Q: The target is an ABC transporter ATP-binding protein from Actinomycetes: MPGKEPDRSKEPDRSKERIVSLAAPPPVLSARGQRKEYGTGEGLVRAVDGVDLDVGAGETVAITGPSGCGKSTLLHLLGGLDRPSGGEVRLNGRRIDDLGEKALARVRRTEVAYVFQSFHLLEELTAVENVELPALLAGRSPRSARRRALDLLDRLGLAGRARHLPSALSGGQRQRVAVARALSNEPLAVLADEPTGNLDSAATADVLRLFAELRDAGQTLVIVTHDPRVAAAADRAFSMRDGVLAGESGPAGPACGRLAGAEG

The starting nanobody, numbered sequentially along its chain, is: EVQLVESGGGVVQPGGSLRLSCAASGFTFSRAIMYWYRQAAGIERELIASISRDGGTNYVDSVKGRFTISRDNSENTMYLQMNSLRAEDTGLYYCAALLVEGFLMSFYWGQGTLVTVSS

Here is the predicted structure of the unmutated complex.
């Protein structure tokens, strides 16, 4: 009789067999009918044109596609950096697309965090001062914020660089500081916009290993990218074309980061 | 031009008091989060007090109960009232401002004002 080989992923996959699971946890991010339009009349552009997406706790989702396909716009809608023209976005079941600006700023401060291609580090602040800042903005004491920031930098291999300004850091080191900053308030989701786009191949591999470690620790990640290596590392990957999600692949499947005929 | 100009530093005996001021220009003061940092000789600078746009304050333990941060949005000025000063409070005191617009942030430093606590 063939033995049933236990698989580390099988316990989570048994929820897909279904069943009598009484309650699947709600998705951390849920987008329904997302639209974003710019302009009017002849100049109307539908940057996001009806997108549905769920992202589960601890899941890494990649969204791929050519420059200008809407993936950064979608990411900004998911995290509340921009408001949709239509549809709704939920964070842990709470609708955020309709919040007033003060409430939305609170979501951006503590519940979601962004990592950008250009890092967006404050050049006037050292690495540790950059990393502690979200905790300070959330009202944590200076001592607590500093302790958290030093721990994050140490775990990311930057303890010796904590007092360096960003100008003294490599691009890969800057991105590790930006990731540490994103983790400062223990966000529900980290949203990364082309996080390896300014990095060489070795630094890209290092950042991808970091994202895999975050995922294994239970961090929910959404990554928009054109790099197939990033898509191959995700639990699910979607291709985006002309403002819509056009396809999906699973974690063991080949990465498909391009739309047919949409590559520039 | 963004400018942050501190004043009110000086020499004071232990147990004494000083009031520092930070006059701000070149940005909308009421939209900024304001900070006081302190740097003693040979030590890295540290955040000691902050005040949010809404007036909420935070302090490090070493100054709680002795220092009070405040702001006057009509005069574009932040203050630090320092009471019960100790020798370890000696250092260069910096005003700082953080502006947040969506995901964009801008951080500005003042030039610093020296506080010396000695008998």
């Amino acid at each position: 009789m063939p033995g049933k080989e236990p698989d580390r992923s099988k316990e989570p996959d048994r929820s897909k067999e279904r069943i009598v699971s009484l309650a699947a946890p709600p998705p951390v991010l849920s987008a329904r009918g997302q639209r974003k339009e710019y302009g009017t009349g002849e100049g109307l552009v539908r940057a996001v044109d009806g997108v549905d997406l769920d992202v589960g706790a601890g899941e890494t989702v990649a969204i791929t596609g050519p420059s200008g396909c809407g993936k950064s716009t979608l990411l900004h809608l998911l995290g509340g950096l921009d408001r949709p023209s239509g549809g709704e976005v939920r964070l842990n079941g709470r609708r955020i697309d309709d919040l007033g600006e003060k409430a939305l700023a609170r979501v951006r401060r503590t519940e979601v965090a962004y990592v950008f291609q250009s890092f967006h580090l404050l050049e006037e602040l050292t690495a540790v001062e950059n990393v502690e800042l979200p905790a300070l903005l959330a009202g944590r004491s200076p001592r607590s914020a500093r302790r958290r920031a030093l721990d994050l930098l140490d775990r990311l291999g930057l303890a010796g660089r904590a007092r360096h300004l960003p100008s003294a850091l490599s691009g890969g080191q800057r991105q590790r500081v930006a990731v540490a900053r994103a983790l400062s308030n223990e966000p529900l989701a980290v949203l990364a916009d082309e996080p390896t786009g300014n990095l060489d191949s070795a630094a890209t591999a290092d950042v991808l290993r970091l994202f895999a470690e975050l995922r294994d620790a239970g961090q929910t990640l959404v990554i928009v990218t054109h790099d197939p290596r990033v898509a191959a590392a995700a639990d699910r990957a979607f291709s985006m074309r002309d403002g819509v999600l056009a396809g999906e692949s699973g974690p063991a499947g080949p990465a498909c980061g391009r739309l047919a005929g949409a590559e520039g | 031009e963004v400018q942050l100009v501190e004043s009110g530093g000086g020499v004071v005996q232990p147990g004494g008091s000083l009031r520092l001021s930070c006059a701000a220009s070149g940005f909308t003061f009421s939209r900024a989060i304001m900070y006081w940092y302190r740097q003693a000789a040979g030590i890295e600078r540290e955040l000691i007090a902050s005040i949010s746009r809404d007036g909420g304050t935070n302090y490090v333990d070493s100054v709680k109960g002795r220092f009070t941060i405040s702001r006057d949005n009509s005069e574009n000025t932040m203050y630090l009232q320092m009471n019960s000063l100790r020798a370890e409070d000696t250092g260069l005191y910096y005003c700082a401002a953080l502006l947040v617009e969506g995901f964009l942030m801008s951080f500005y430093w003042g030039q610093g004002t020296l506080v010396t606590v000695s008998s």

A: Every structure and binding change discussed here is a computer prediction, not a measurement.

Q: In the binder's CDR3, Met105 rests against target Leu122. What does M105P do?

A: It is predicted to impair binding severely, and the variant has no reliable placement on the target. Proline probably both removes a hydrophobic contact and distorts the loop's backbone.

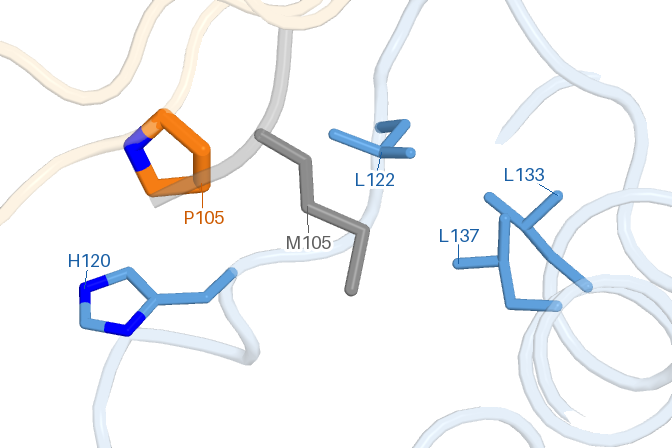
M105P, with the old side chain gray, the new one orange, and target His120, Leu122, Leu133 and Leu137 blue. In every panel, a dashed line is a polar contact in that particular model; some don't hold up in repeat predictions, and the text doesn't count them.

Q: Gly102, also in CDR3, only grazes target Arg108. How does G102W fare?

A: Predicted binding is greatly reduced, again without a dependable pose. The loop may need glycine's small size or flexibility here.

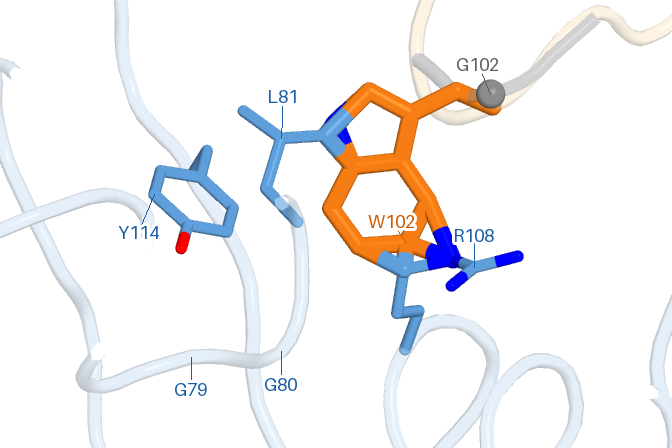
G102W beside target Leu81, Arg108 and Tyr114.

Q: What about D54G in CDR2, where Asp54 has no lasting contact with the target?

A: It underperforms the starting design in silico, and its position on the target is uncertain. The contacts do not explain why.

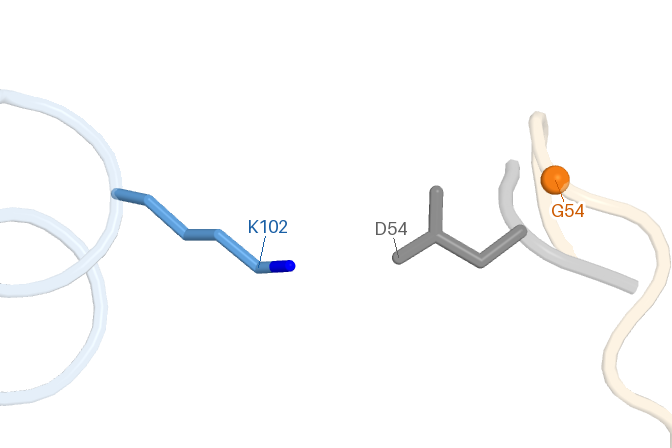
D54G with target Lys102.

Q: Ile33 in CDR1 lies against target Leu137. What happens with I33M?

A: This variant far outperforms the start in silico and becomes the running best. Met33 keeps the Leu137 contact. Elsewhere, binder Asn58 reaches target Ser141, and binder Phe103 trades target His120 for Gly79 and Arg108. Binder Glu44 loses its salt bridge to target Arg146, and Met105 leaves target Leu122. A flexible, unbranched side chain may let the whole interface settle differently.

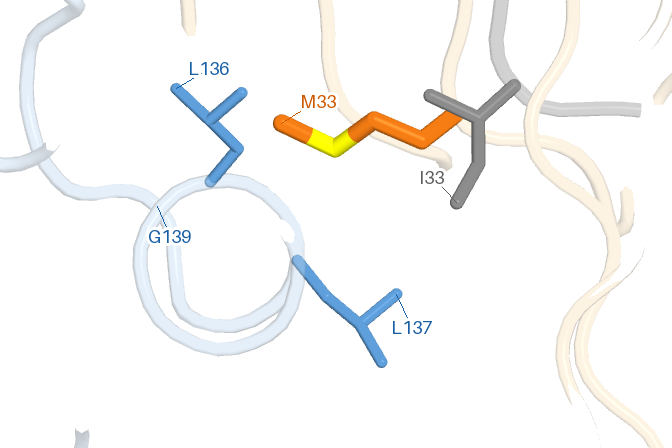
I33M near target Leu136, Leu137 and Gly139.

Q: With Met33 in place, CDR2's Asn58 hydrogen-bonds to the backbone of target Gly139 and touches Ser141. What does N58T change?

A: The swap is predicted to be very harmful. Thr58 merely brushes target Gly139, Arg140 and Pro142, and several CDR3 contacts shift. Threonine is polar too, but probably too short to make the same hydrogen bond.

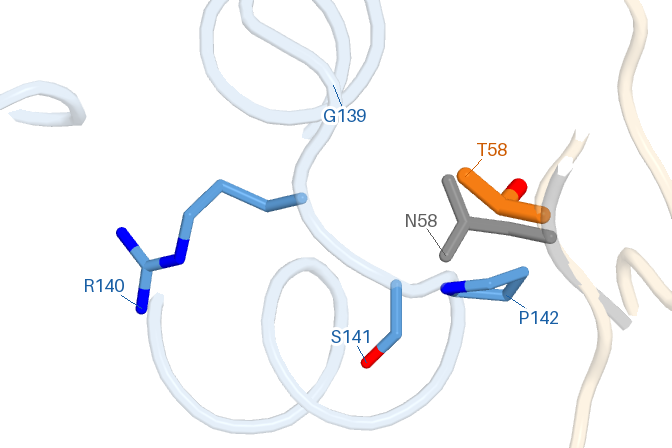
N58T alongside target Gly139, Arg140, Ser141 and Pro142.

Q: And N58A, at that same asparagine?

A: Predicted binding falls far below the running best, and no convincing pose emerges. Alanine's side chain cannot hydrogen-bond, so both swaps suggest that the amide's link to the target loop matters. Asn58 stays.

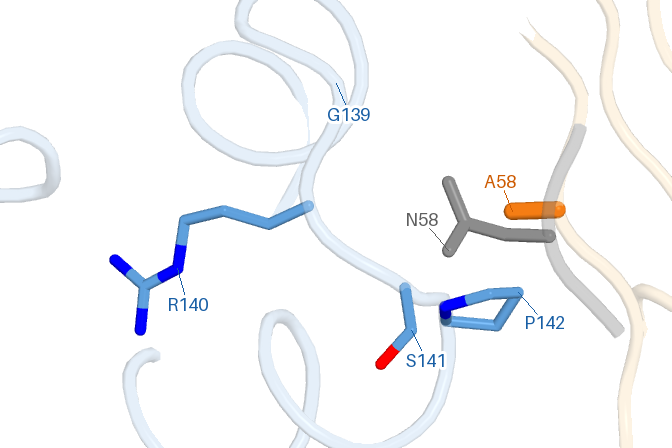
N58A alongside target Gly139, Arg140, Ser141 and Pro142.

Q: Leu98 in CDR3 sits against Leu133 and Leu137 on a target helix. How does L98V compare?

A: It is predicted to improve binding and joins Met33 in the running best. Val98 touches both leucines. Binder Met105 gains target Arg181 and loses Pro134, while binder Phe107 and Trp109 lose target Leu133 and Leu125, respectively. A smaller hydrophobic side chain may fit more comfortably against this helix.

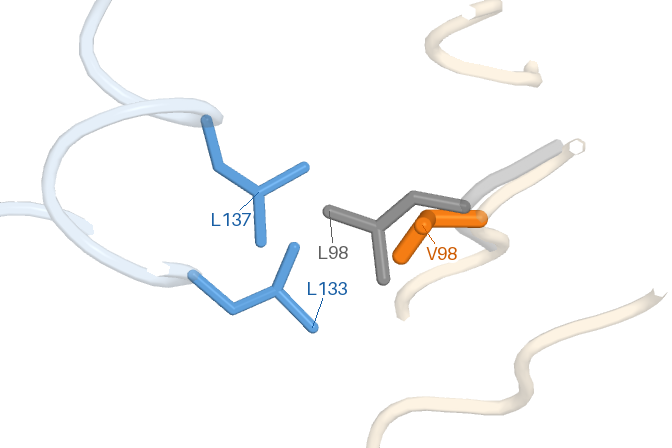
L98V facing target Leu133 and Leu137.

Q: CDR3's Phe103 now nestles among target Gly79, Leu81, Arg108, Val112, Ala113, Tyr114 and Phe116. What comes of F103L?

A: It underperforms the running best by a wide margin in silico. Leu103 retains only Leu81, Tyr114 and Phe116, and neighboring binder Leu104 loses target Phe116. Leucine seems unable to fill the pocket as the flat ring does.

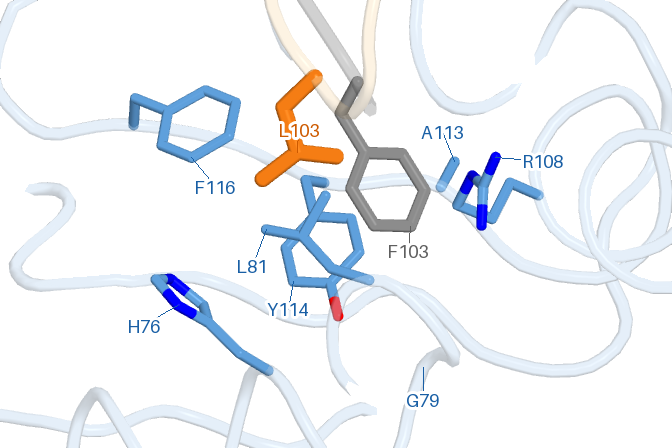
F103L among target Leu81, Arg108, Tyr114 and Phe116.

Q: Suppose F103Y, in that pocket, comes together with Y35L in CDR1, where Tyr35 touches target Leu136?

A: Predicted binding is improved, and both swaps enter the running best. Tyr103 keeps all of phenylalanine's contacts and adds a hydrogen bond to the backbone of target Gly79. Leu35 has no persistent target contact, but binder Met33 now reaches Leu136, and Trp109 regains target Leu125. This variant alone cannot show which swap is responsible.

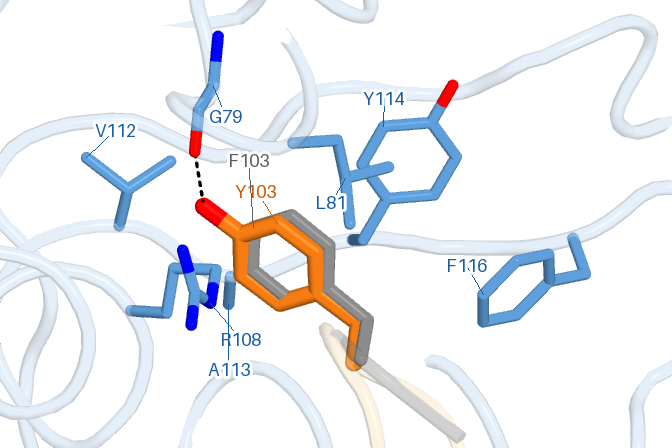
F103Y among target Gly79, Leu81, Tyr114 and Phe116.

Q: What if Y103F removes the hydroxyl that bonds to target Gly79, with Leu35 kept?

A: Predicted binding is essentially unchanged, and the running best keeps Tyr103. Phe103 makes the same packing contacts without the hydrogen bond, so that bond appears to add little. This points to Y35L as the source of the previous gain, perhaps because it makes room for Met33 against the target helix.

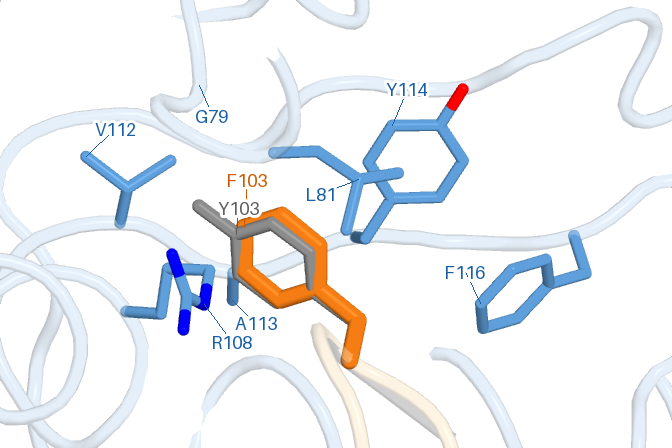
Y103F among target Gly79, Leu81, Tyr114 and Phe116.

Q: Tyr59 in CDR2 just skims target Pro142. What is the effect of Y59V?

A: It is predicted to be harmless but brings no gain, so the running best stands. Val59 touches Pro142 just as lightly, which suggests that this side chain contributes little to the interface.

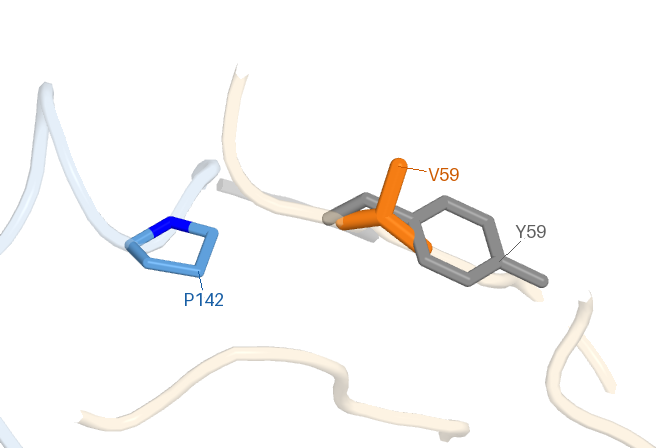
Y59V next to target Pro142.

Q: In the running best, binder Gly102 lightly touches target Leu81 and Arg108. How does G102W do in this setting?

A: The swap is predicted to impair binding here too. Trp102 leans on Leu81, but binder Tyr103 loses its hydrogen bond and its packing against target Gly79 and Arg108. The bulky ring probably displaces its neighbor, and both G102W variants fit a loop that prefers glycine.

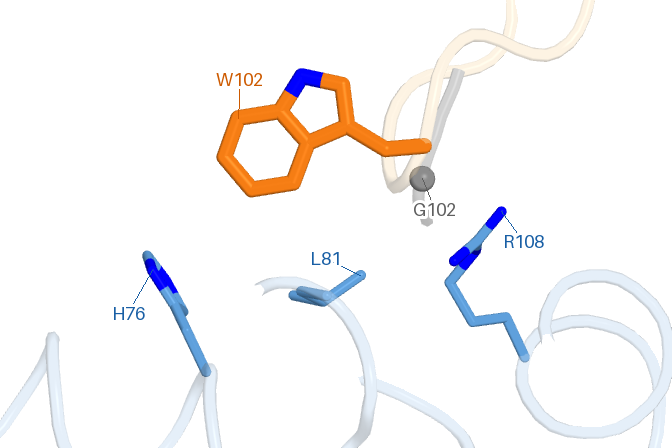
G102W beside target His76, Leu81 and Arg108.

Q: What about pairing Y59F, at the light contact with target Pro142, and Y103L, where tyrosine fills the pocket and bonds to target Gly79?

A: The pair underperforms the running best in silico. Phe59 only grazes target Ser141 and Pro142. Leu103 touches target His76, Leu81, Tyr114 and Phe116 but gives up the rest of the pocket. Binder Leu104 loses target Phe116, while Met105 picks up target Leu122. The earlier F103L and Y59V results make position 103 the likelier cause, though this variant does not separate the swaps.

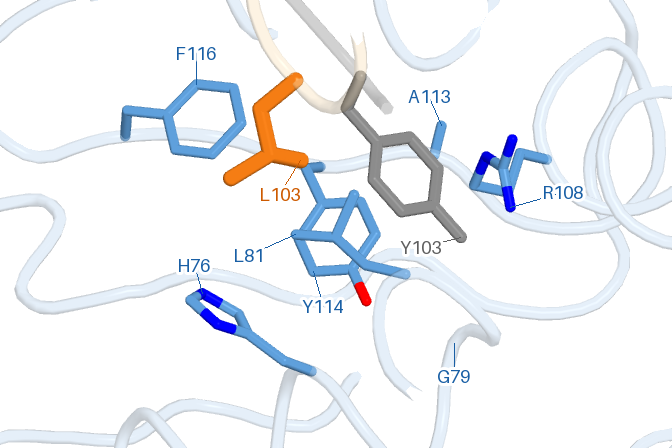
Y103L among target His76, Leu81, Tyr114 and Phe116.

Q: And Y103R on its own, replacing the same pocket-filling tyrosine?

A: It is predicted to be harmful. Arg103 contacts only target Leu81 and Phe116. Binder Leu104 again loses Phe116, and Met105 exchanges target Arg181 for Leu122. A flexible, positively charged side chain is probably a poor match for a largely hydrophobic pocket bordered by target Arg108.

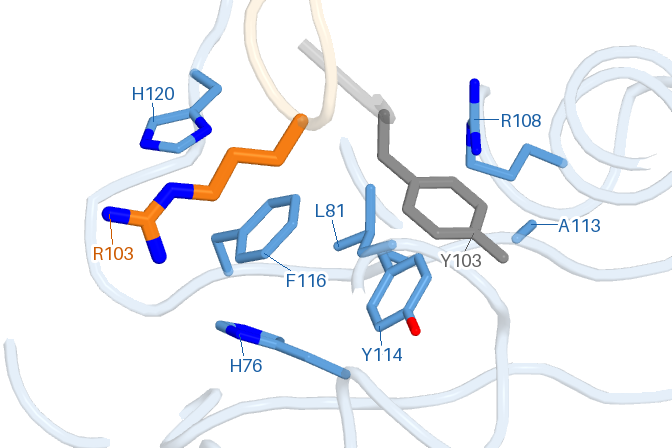
Y103R among target Leu81, Arg108 and Phe116.

Q: Which design ranks highest overall?

A: The one carrying I33M, Y35L, L98V and F103Y far outperforms the start in silico and has a confidently predicted interface. Its sequence is: EVQLVESGGGVVQPGGSLRLSCAASGFTFSRAMMLWYRQAAGIERELIASISRDGGTNYVDSVKGRFTISRDNSENTMYLQMNSLRAEDTGLYYCAAVLVEGYLMSFYWGQGTLVTVSS

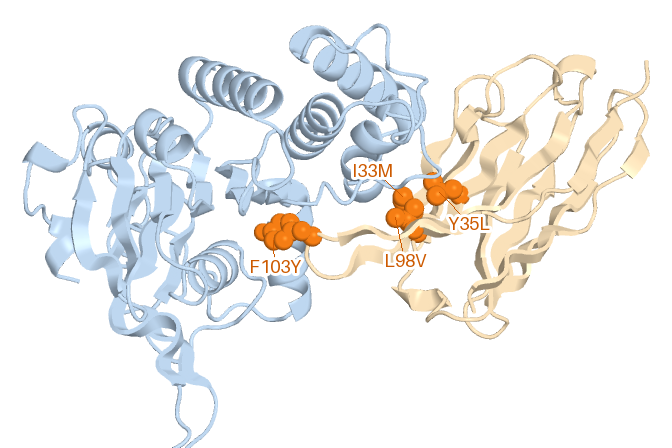
The final complex, with the target pale blue, the binder pale orange and the side chains that differ from the start as orange spheres.

Q: What does this target want from a binder?

A: The predictions favor an aromatic ring at binder position 103, in the pocket formed by target Leu81, Arg108 and the strand from Val112 to Phe116. Phenylalanine and tyrosine serve about equally. They also favor Asn58, whose amide reaches the backbone of target Gly139.

Against the target helix bearing Leu133, Leu136 and Leu137, hydrophobic fit seems to count for more than bulk. The preferred binder residues are flexible Met33 and compact Val98, with leucine rather than tyrosine nearby at 35. Binder Val100, Leu104, Met105, Phe107 and Trp109 extend the modelled hydrophobic surface, as does framework Leu47. Framework Glu44, Arg45 and Asp61 form salt bridges with target Arg163, Glu129 and Arg143, respectively, although no swap tests them.

Binder position 59 tolerates valine. The predictions argue against leucine or arginine at 103, threonine or alanine at 58, tryptophan at 102, proline at 105 and glycine at 54.